Biochemist: The target is cytochrome c from Pigmentiphaga, with this sequence: MMFKPLIALFALAIPYAAQAQESGASLYQKNCLACHQAKGQGIPGAFPALAGSAFVAGDRTELLATILKGRGGMPAFAGSMNDEQIAAVATYLRDDWNGKAGPVQSAQVAAVRKGGNAVQYSQSQARPNN

The starting design is a 69-residue minibinder: ENKYVKRLANAFKKEAEYRGYNPKVEYLLYEKNGYYYLIIFQYIDGKVYEYVFEAKDLSQLTYIEYKEQ

All structures and binding effects here, however plausible, are computed rather than measured.

In the binder's first helix, E15 lies against target F47 and hydrogen-bonds to the backbone of target G73. Is E15I predicted to impair binding?

Structural biologist: Yes, modelled binding is impaired. I15 touches target F47 and G73, and binder K14 also reaches G73, but isoleucine cannot make the hydrogen bond. Its branched, nonpolar side chain may sit poorly beside that polar backbone. The starting design remains our template, the design each change is made on.

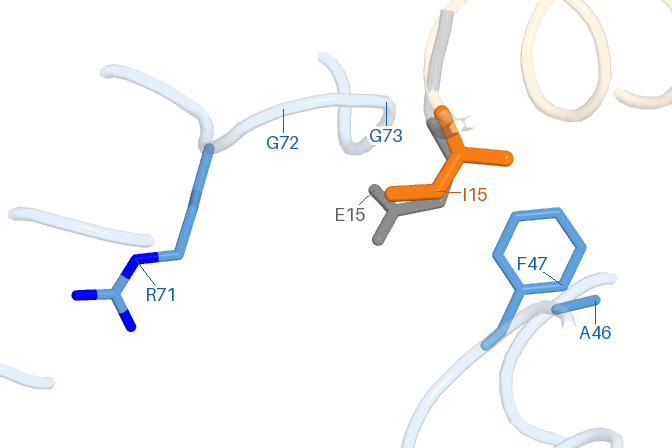
E15I near target A46, F47, R71, G72 and G73, with the old side chain in gray, the new one in orange and target residues in blue. In every panel, a dashed line is a polar contact in that particular model; the description keeps to bonds found in a majority of the models.

Biochemist: Y18, on the same helix, rests on target R71 and G72. True or false: relative to the template, Y18F would favor binding.

Structural biologist: False; predicted binding is essentially unaffected. F18 keeps both contacts, suggesting that the hydroxyl adds little in this setting. The template retains Y18.

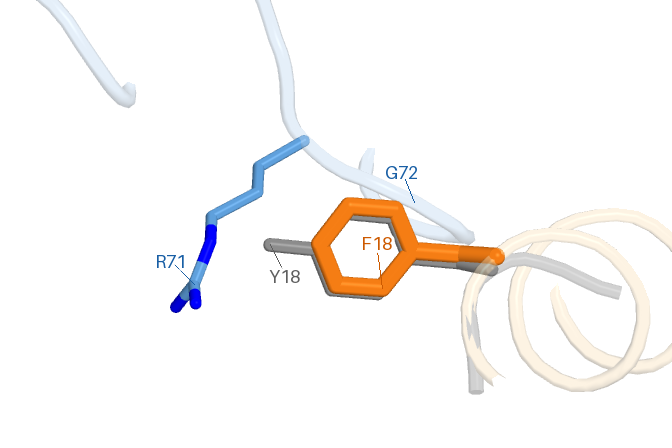
Y18F beside target R71 and G72.

Biochemist: Back to binder E15, with its contacts to target F47 and G73. Rate E15G as positive, negative or null for predicted affinity.

Structural biologist: Null, most likely. G15 only grazes target G72 and G73. The glutamate's hydrogen bond thus seems dispensable, and isoleucine's penalty probably comes from what it adds. E15 stays.

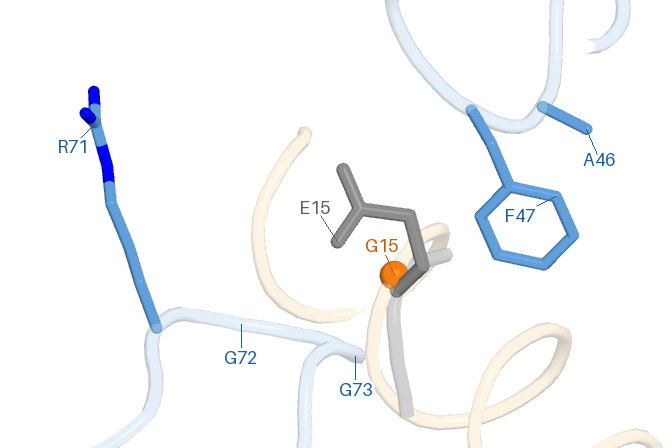
E15G with target A46, F47, R71, G72 and G73.

Biochemist: A11, also in the first helix, sits against target F47 and G73. Would the A11Y variant be a stronger or a weaker candidate for binding?

Structural biologist: Much weaker, the prediction suggests. Y11 reaches target C35 and P75 as well as F47 and G73, but binder R7 loses its hydrogen bond to the backbone of target K30. The large ring probably pushes the helix out of position, so we keep alanine.

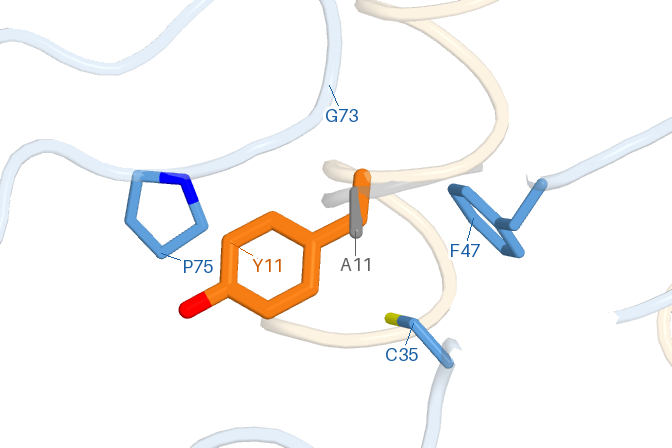
A11Y among target C35, F47, G73 and P75.

Biochemist: E31, in the binder's first strand, has no lasting contact with the target. Is the E31K variant predicted to bind more strongly?

Structural biologist: No, it appears comparable. Lysine makes no consistent contact either, so the charge reversal is probably too remote to matter. It is not carried forward.

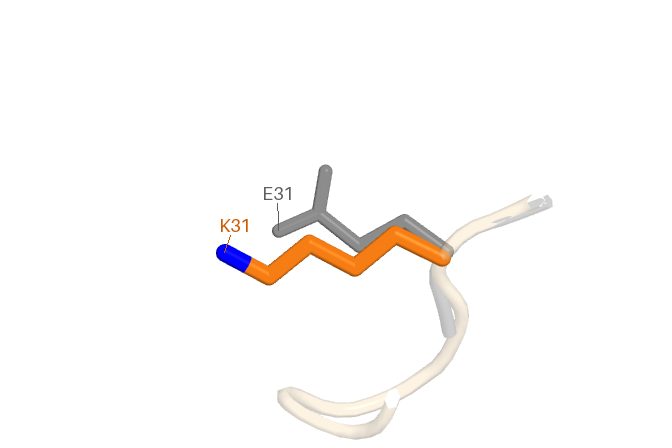
E31K, with no target residue near enough to be drawn.

Biochemist: Q60, in a binder loop, touches Q29 in a target helix. Does Q60I make this a weaker binder?

Structural biologist: No, a stronger one, by prediction. I60 keeps the Q29 contact and adds target L33, while binder L61 gains a backbone hydrogen bond to target Q37. A nonpolar side chain plausibly suits the L33 surface and helps settle the loop. This variant becomes the template.

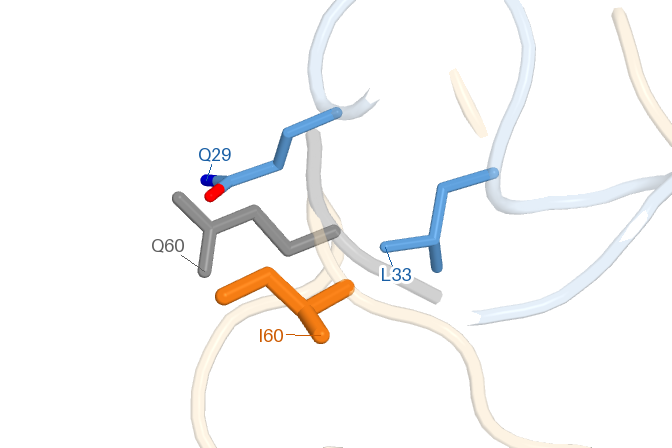
Q60I beside target Q29 and L33.

Biochemist: With I60 now lying on target Q29 and L33, does I60W impair binding?

Structural biologist: No, it improves predicted binding. W60 covers the same two residues, while binder Y4 gains contact with target K30 and binder S59 hydrogen-bonds to target Q29. The broad indole ring may seat the binder better along this target helix. The template now carries W60.

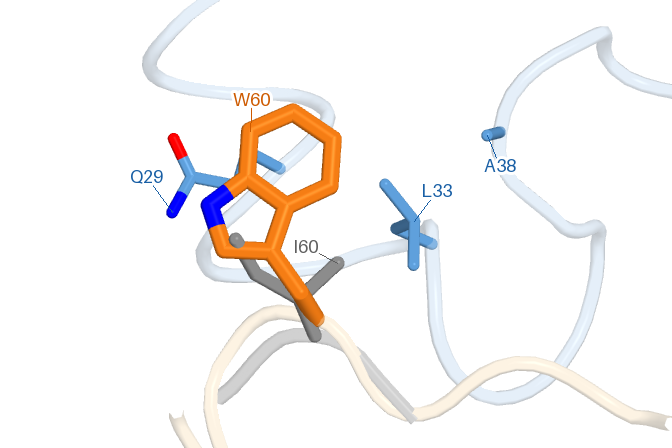
I60W with target Q29, L33 and A38.

Biochemist: F12, in the binder's first helix, presses against target A46 and F47. True or false: relative to the template, F12D would favor binding.

Structural biologist: False; it is expected to disfavor binding greatly. No reliable bound arrangement emerges, so I cannot describe new contacts. Replacing an aromatic ring with a small charged group probably both removes nonpolar packing and makes the site costly to bury. F12 stays.

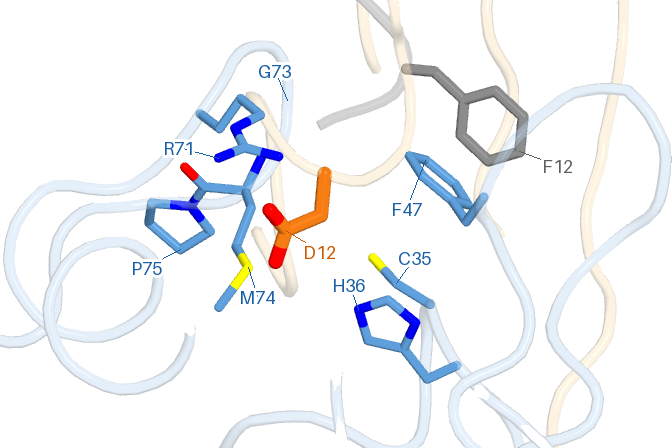
F12D laid onto the template's pose, with target C35, H36, F47, R71, G73, M74 and P75.

Biochemist: Take the same F12, on target A46 and F47. Is F12A positive, negative or null for predicted affinity?

Structural biologist: Strongly negative, most likely. A12 hardly reaches target F47. Alanine brings no charge, so losing the ring's bulk seems enough to do the damage. The template is unchanged.

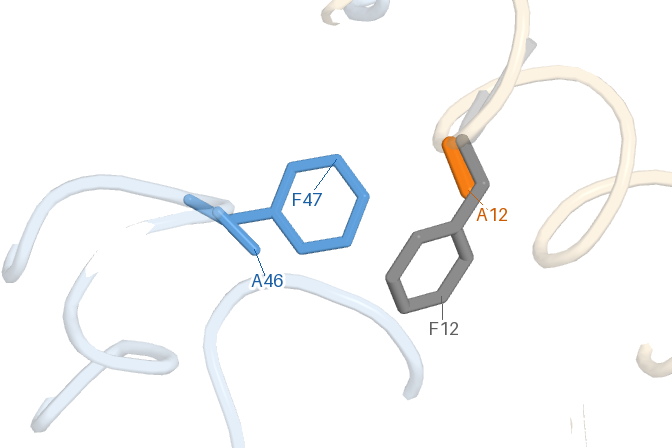
F12A beside target A46 and F47.

Biochemist: In the binder loop, W60 covers target Q29 and L33. Would the W60L variant be a stronger or a weaker candidate?

Structural biologist: Far weaker, it seems, and the modelled binder shifts. L60 instead touches target I43 and makes a backbone hydrogen bond to Q37. Binder F12 also reaches I43, and binder L58 meets target A34 and Q37. Meanwhile, binder Y4 and R7 lose target K30, and binder Y51 loses target A46. Since isoleucine improves on glutamine here, nonpolar character alone seems insufficient, and shape probably matters too. We keep W60.

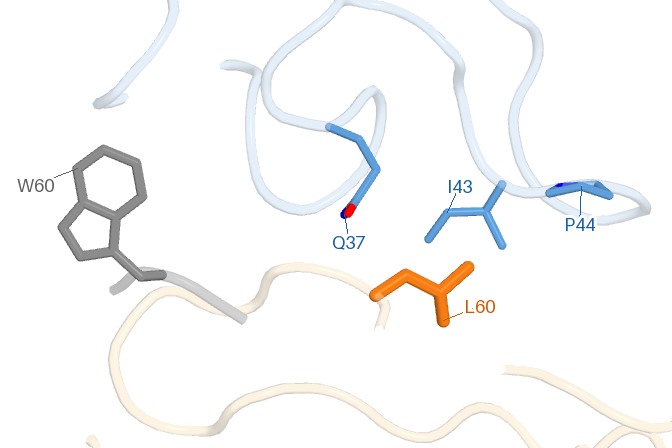
W60L with the old binder laid onto the new pose, near target Q37, I43 and P44.

Biochemist: Y63, in the binder's fourth strand, lies on target Q37 and I43 and makes a backbone hydrogen bond to Q37. Is the Y63R variant predicted to bind more strongly?

Structural biologist: No, it is predicted to bind much more weakly. R63 keeps the hydrogen bond and the I43 contact but no longer packs against Q37, and binder Y4 loses target K30. A flexible, charged chain is probably a poor substitute for the flat ring. Y63 stays.

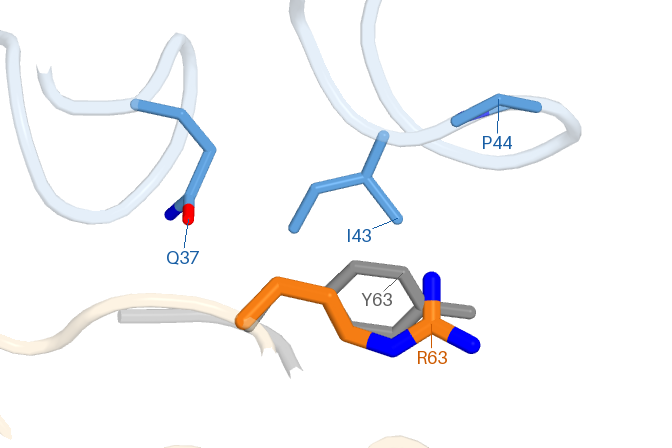
Y63R beside target Q37, I43 and P44.

Biochemist: Binder loop residue L61 makes a backbone hydrogen bond to target Q37. Does L61V make this a weaker binder?

Structural biologist: Yes, far weaker in the prediction. V61 touches target A34, but the Q37 bond disappears, as do the links from binder Y4 to target K30 and binder S59 to target Q29. Valine branches right beside the backbone, which may reshape the loop. The template keeps leucine.

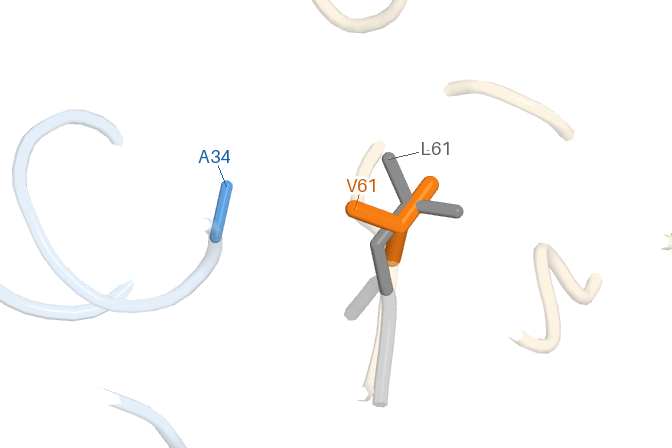
L61V beside target A34.

Biochemist: In the current template, helix residue A11 touches target F47. Does A11G impair binding?

Structural biologist: No, computed binding improves. G11 only brushes target F47 and G73, and binder E15 loses its F47 contact, but binder R7 now lies against target F77. Glycine usually costs a helix some stability, yet removing the methyl may let this one settle closer, which would fit the poor showing of tyrosine. G11 joins the template.

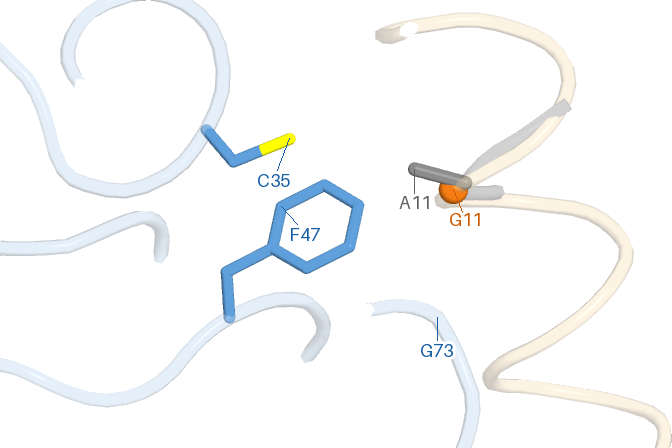
A11G with target C35, F47 and G73.

Biochemist: Binder L61 still has its backbone bond to target Q37. True or false: relative to the template, L61F would favor binding.

Structural biologist: False; it is predicted to disfavor binding. F61 preserves that bond, but binder R7 loses a hydrogen bond to target N31. The local contacts do not explain the result, though the larger ring might disturb the binder's own packing. L61 stays.

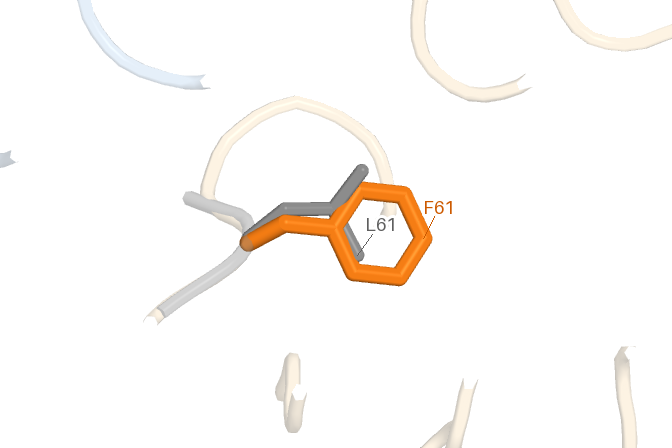
L61F, with no target residue within drawing distance.

Biochemist: Binder F12 still rests on target A46 and F47. How would you rate F12Q for predicted affinity: positive, negative or null?

Structural biologist: Very negative, most likely. The variant has no trustworthy placement on the target. Glutamine is neutral and longer than alanine, but its polar amide apparently cannot replace the ring's nonpolar surface. We retain F12.

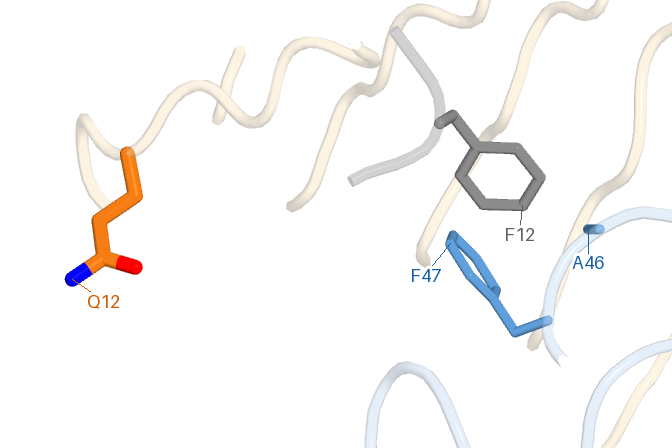
F12Q laid onto the template's pose, beside target A46 and F47.

Biochemist: Helix residue E15 now has just its hydrogen bond to the backbone of target G73. Would the E15R variant be a stronger or a weaker candidate?

Structural biologist: Much weaker, according to the prediction. Its bound position is too uncertain for contacts to explain why. With glycine tolerated and isoleucine disfavored earlier, I suspect that bulk fits poorly here, and a positive charge near target R71 may add to the cost. E15 stays.

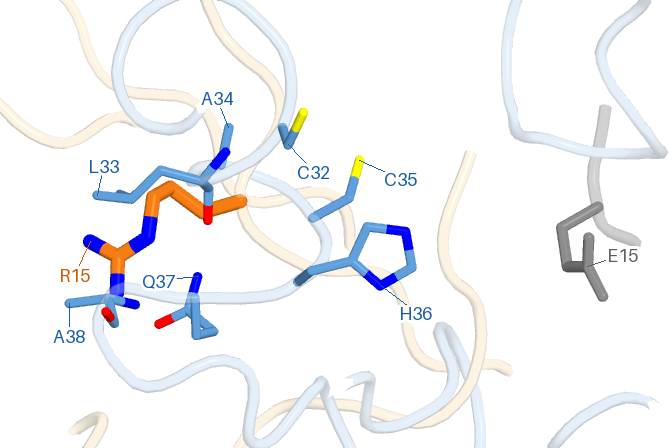
E15R laid onto the template's pose, with target C32 through A38.

Biochemist: Which design is best overall?

Structural biologist: The one carrying A11G and Q60W, the latter reached through isoleucine. It is predicted to bind far better than the start, with a confidently modelled interface. Its sequence is: ENKYVKRLANGFKKEAEYRGYNPKVEYLLYEKNGYYYLIIFQYIDGKVYEYVFEAKDLSWLTYIEYKEQ

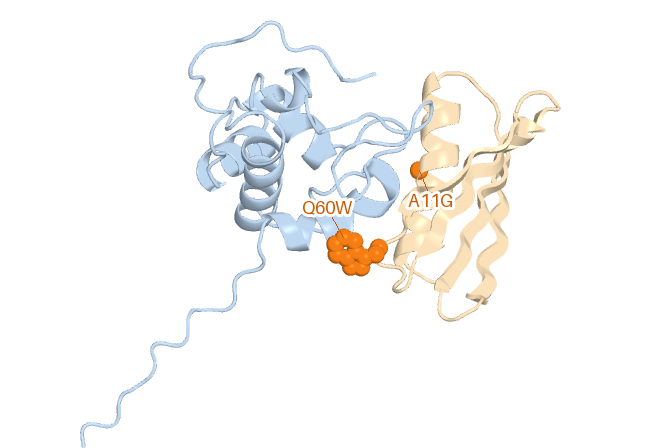
The whole final complex, with the target in pale blue, the binder in pale orange and the changes A11G and Q60W as orange spheres.

Biochemist: What does this target want from a binder?

Structural biologist: The predictions favor a closely seated first helix, with glycine at 11 and the ring of F12 against target A46 and F47. Around these, binder Y4 meets target K30, R7 meets N31 and F77, L8 covers A34 and C35, and R19 hydrogen-bonds to the backbone of G45 and A46. On the third strand, binder Y51 and F53 cover target I43. Those supporting positions are not varied, so their preferences remain open. Binder position 18 accepts tyrosine or phenylalanine against target R71 and G72, and position 15 accepts glutamate or glycine, at least in the starting design.

They also favor tryptophan at 60 over target Q29 and L33, leucine at 61, and tyrosine at 63 against target I43, with the last two making backbone hydrogen bonds to target Q37. They disfavor a bulky ring at 11, small or polar replacements at 12, isoleucine or arginine at 15, leucine at 60, valine or phenylalanine at 61, and arginine at 63.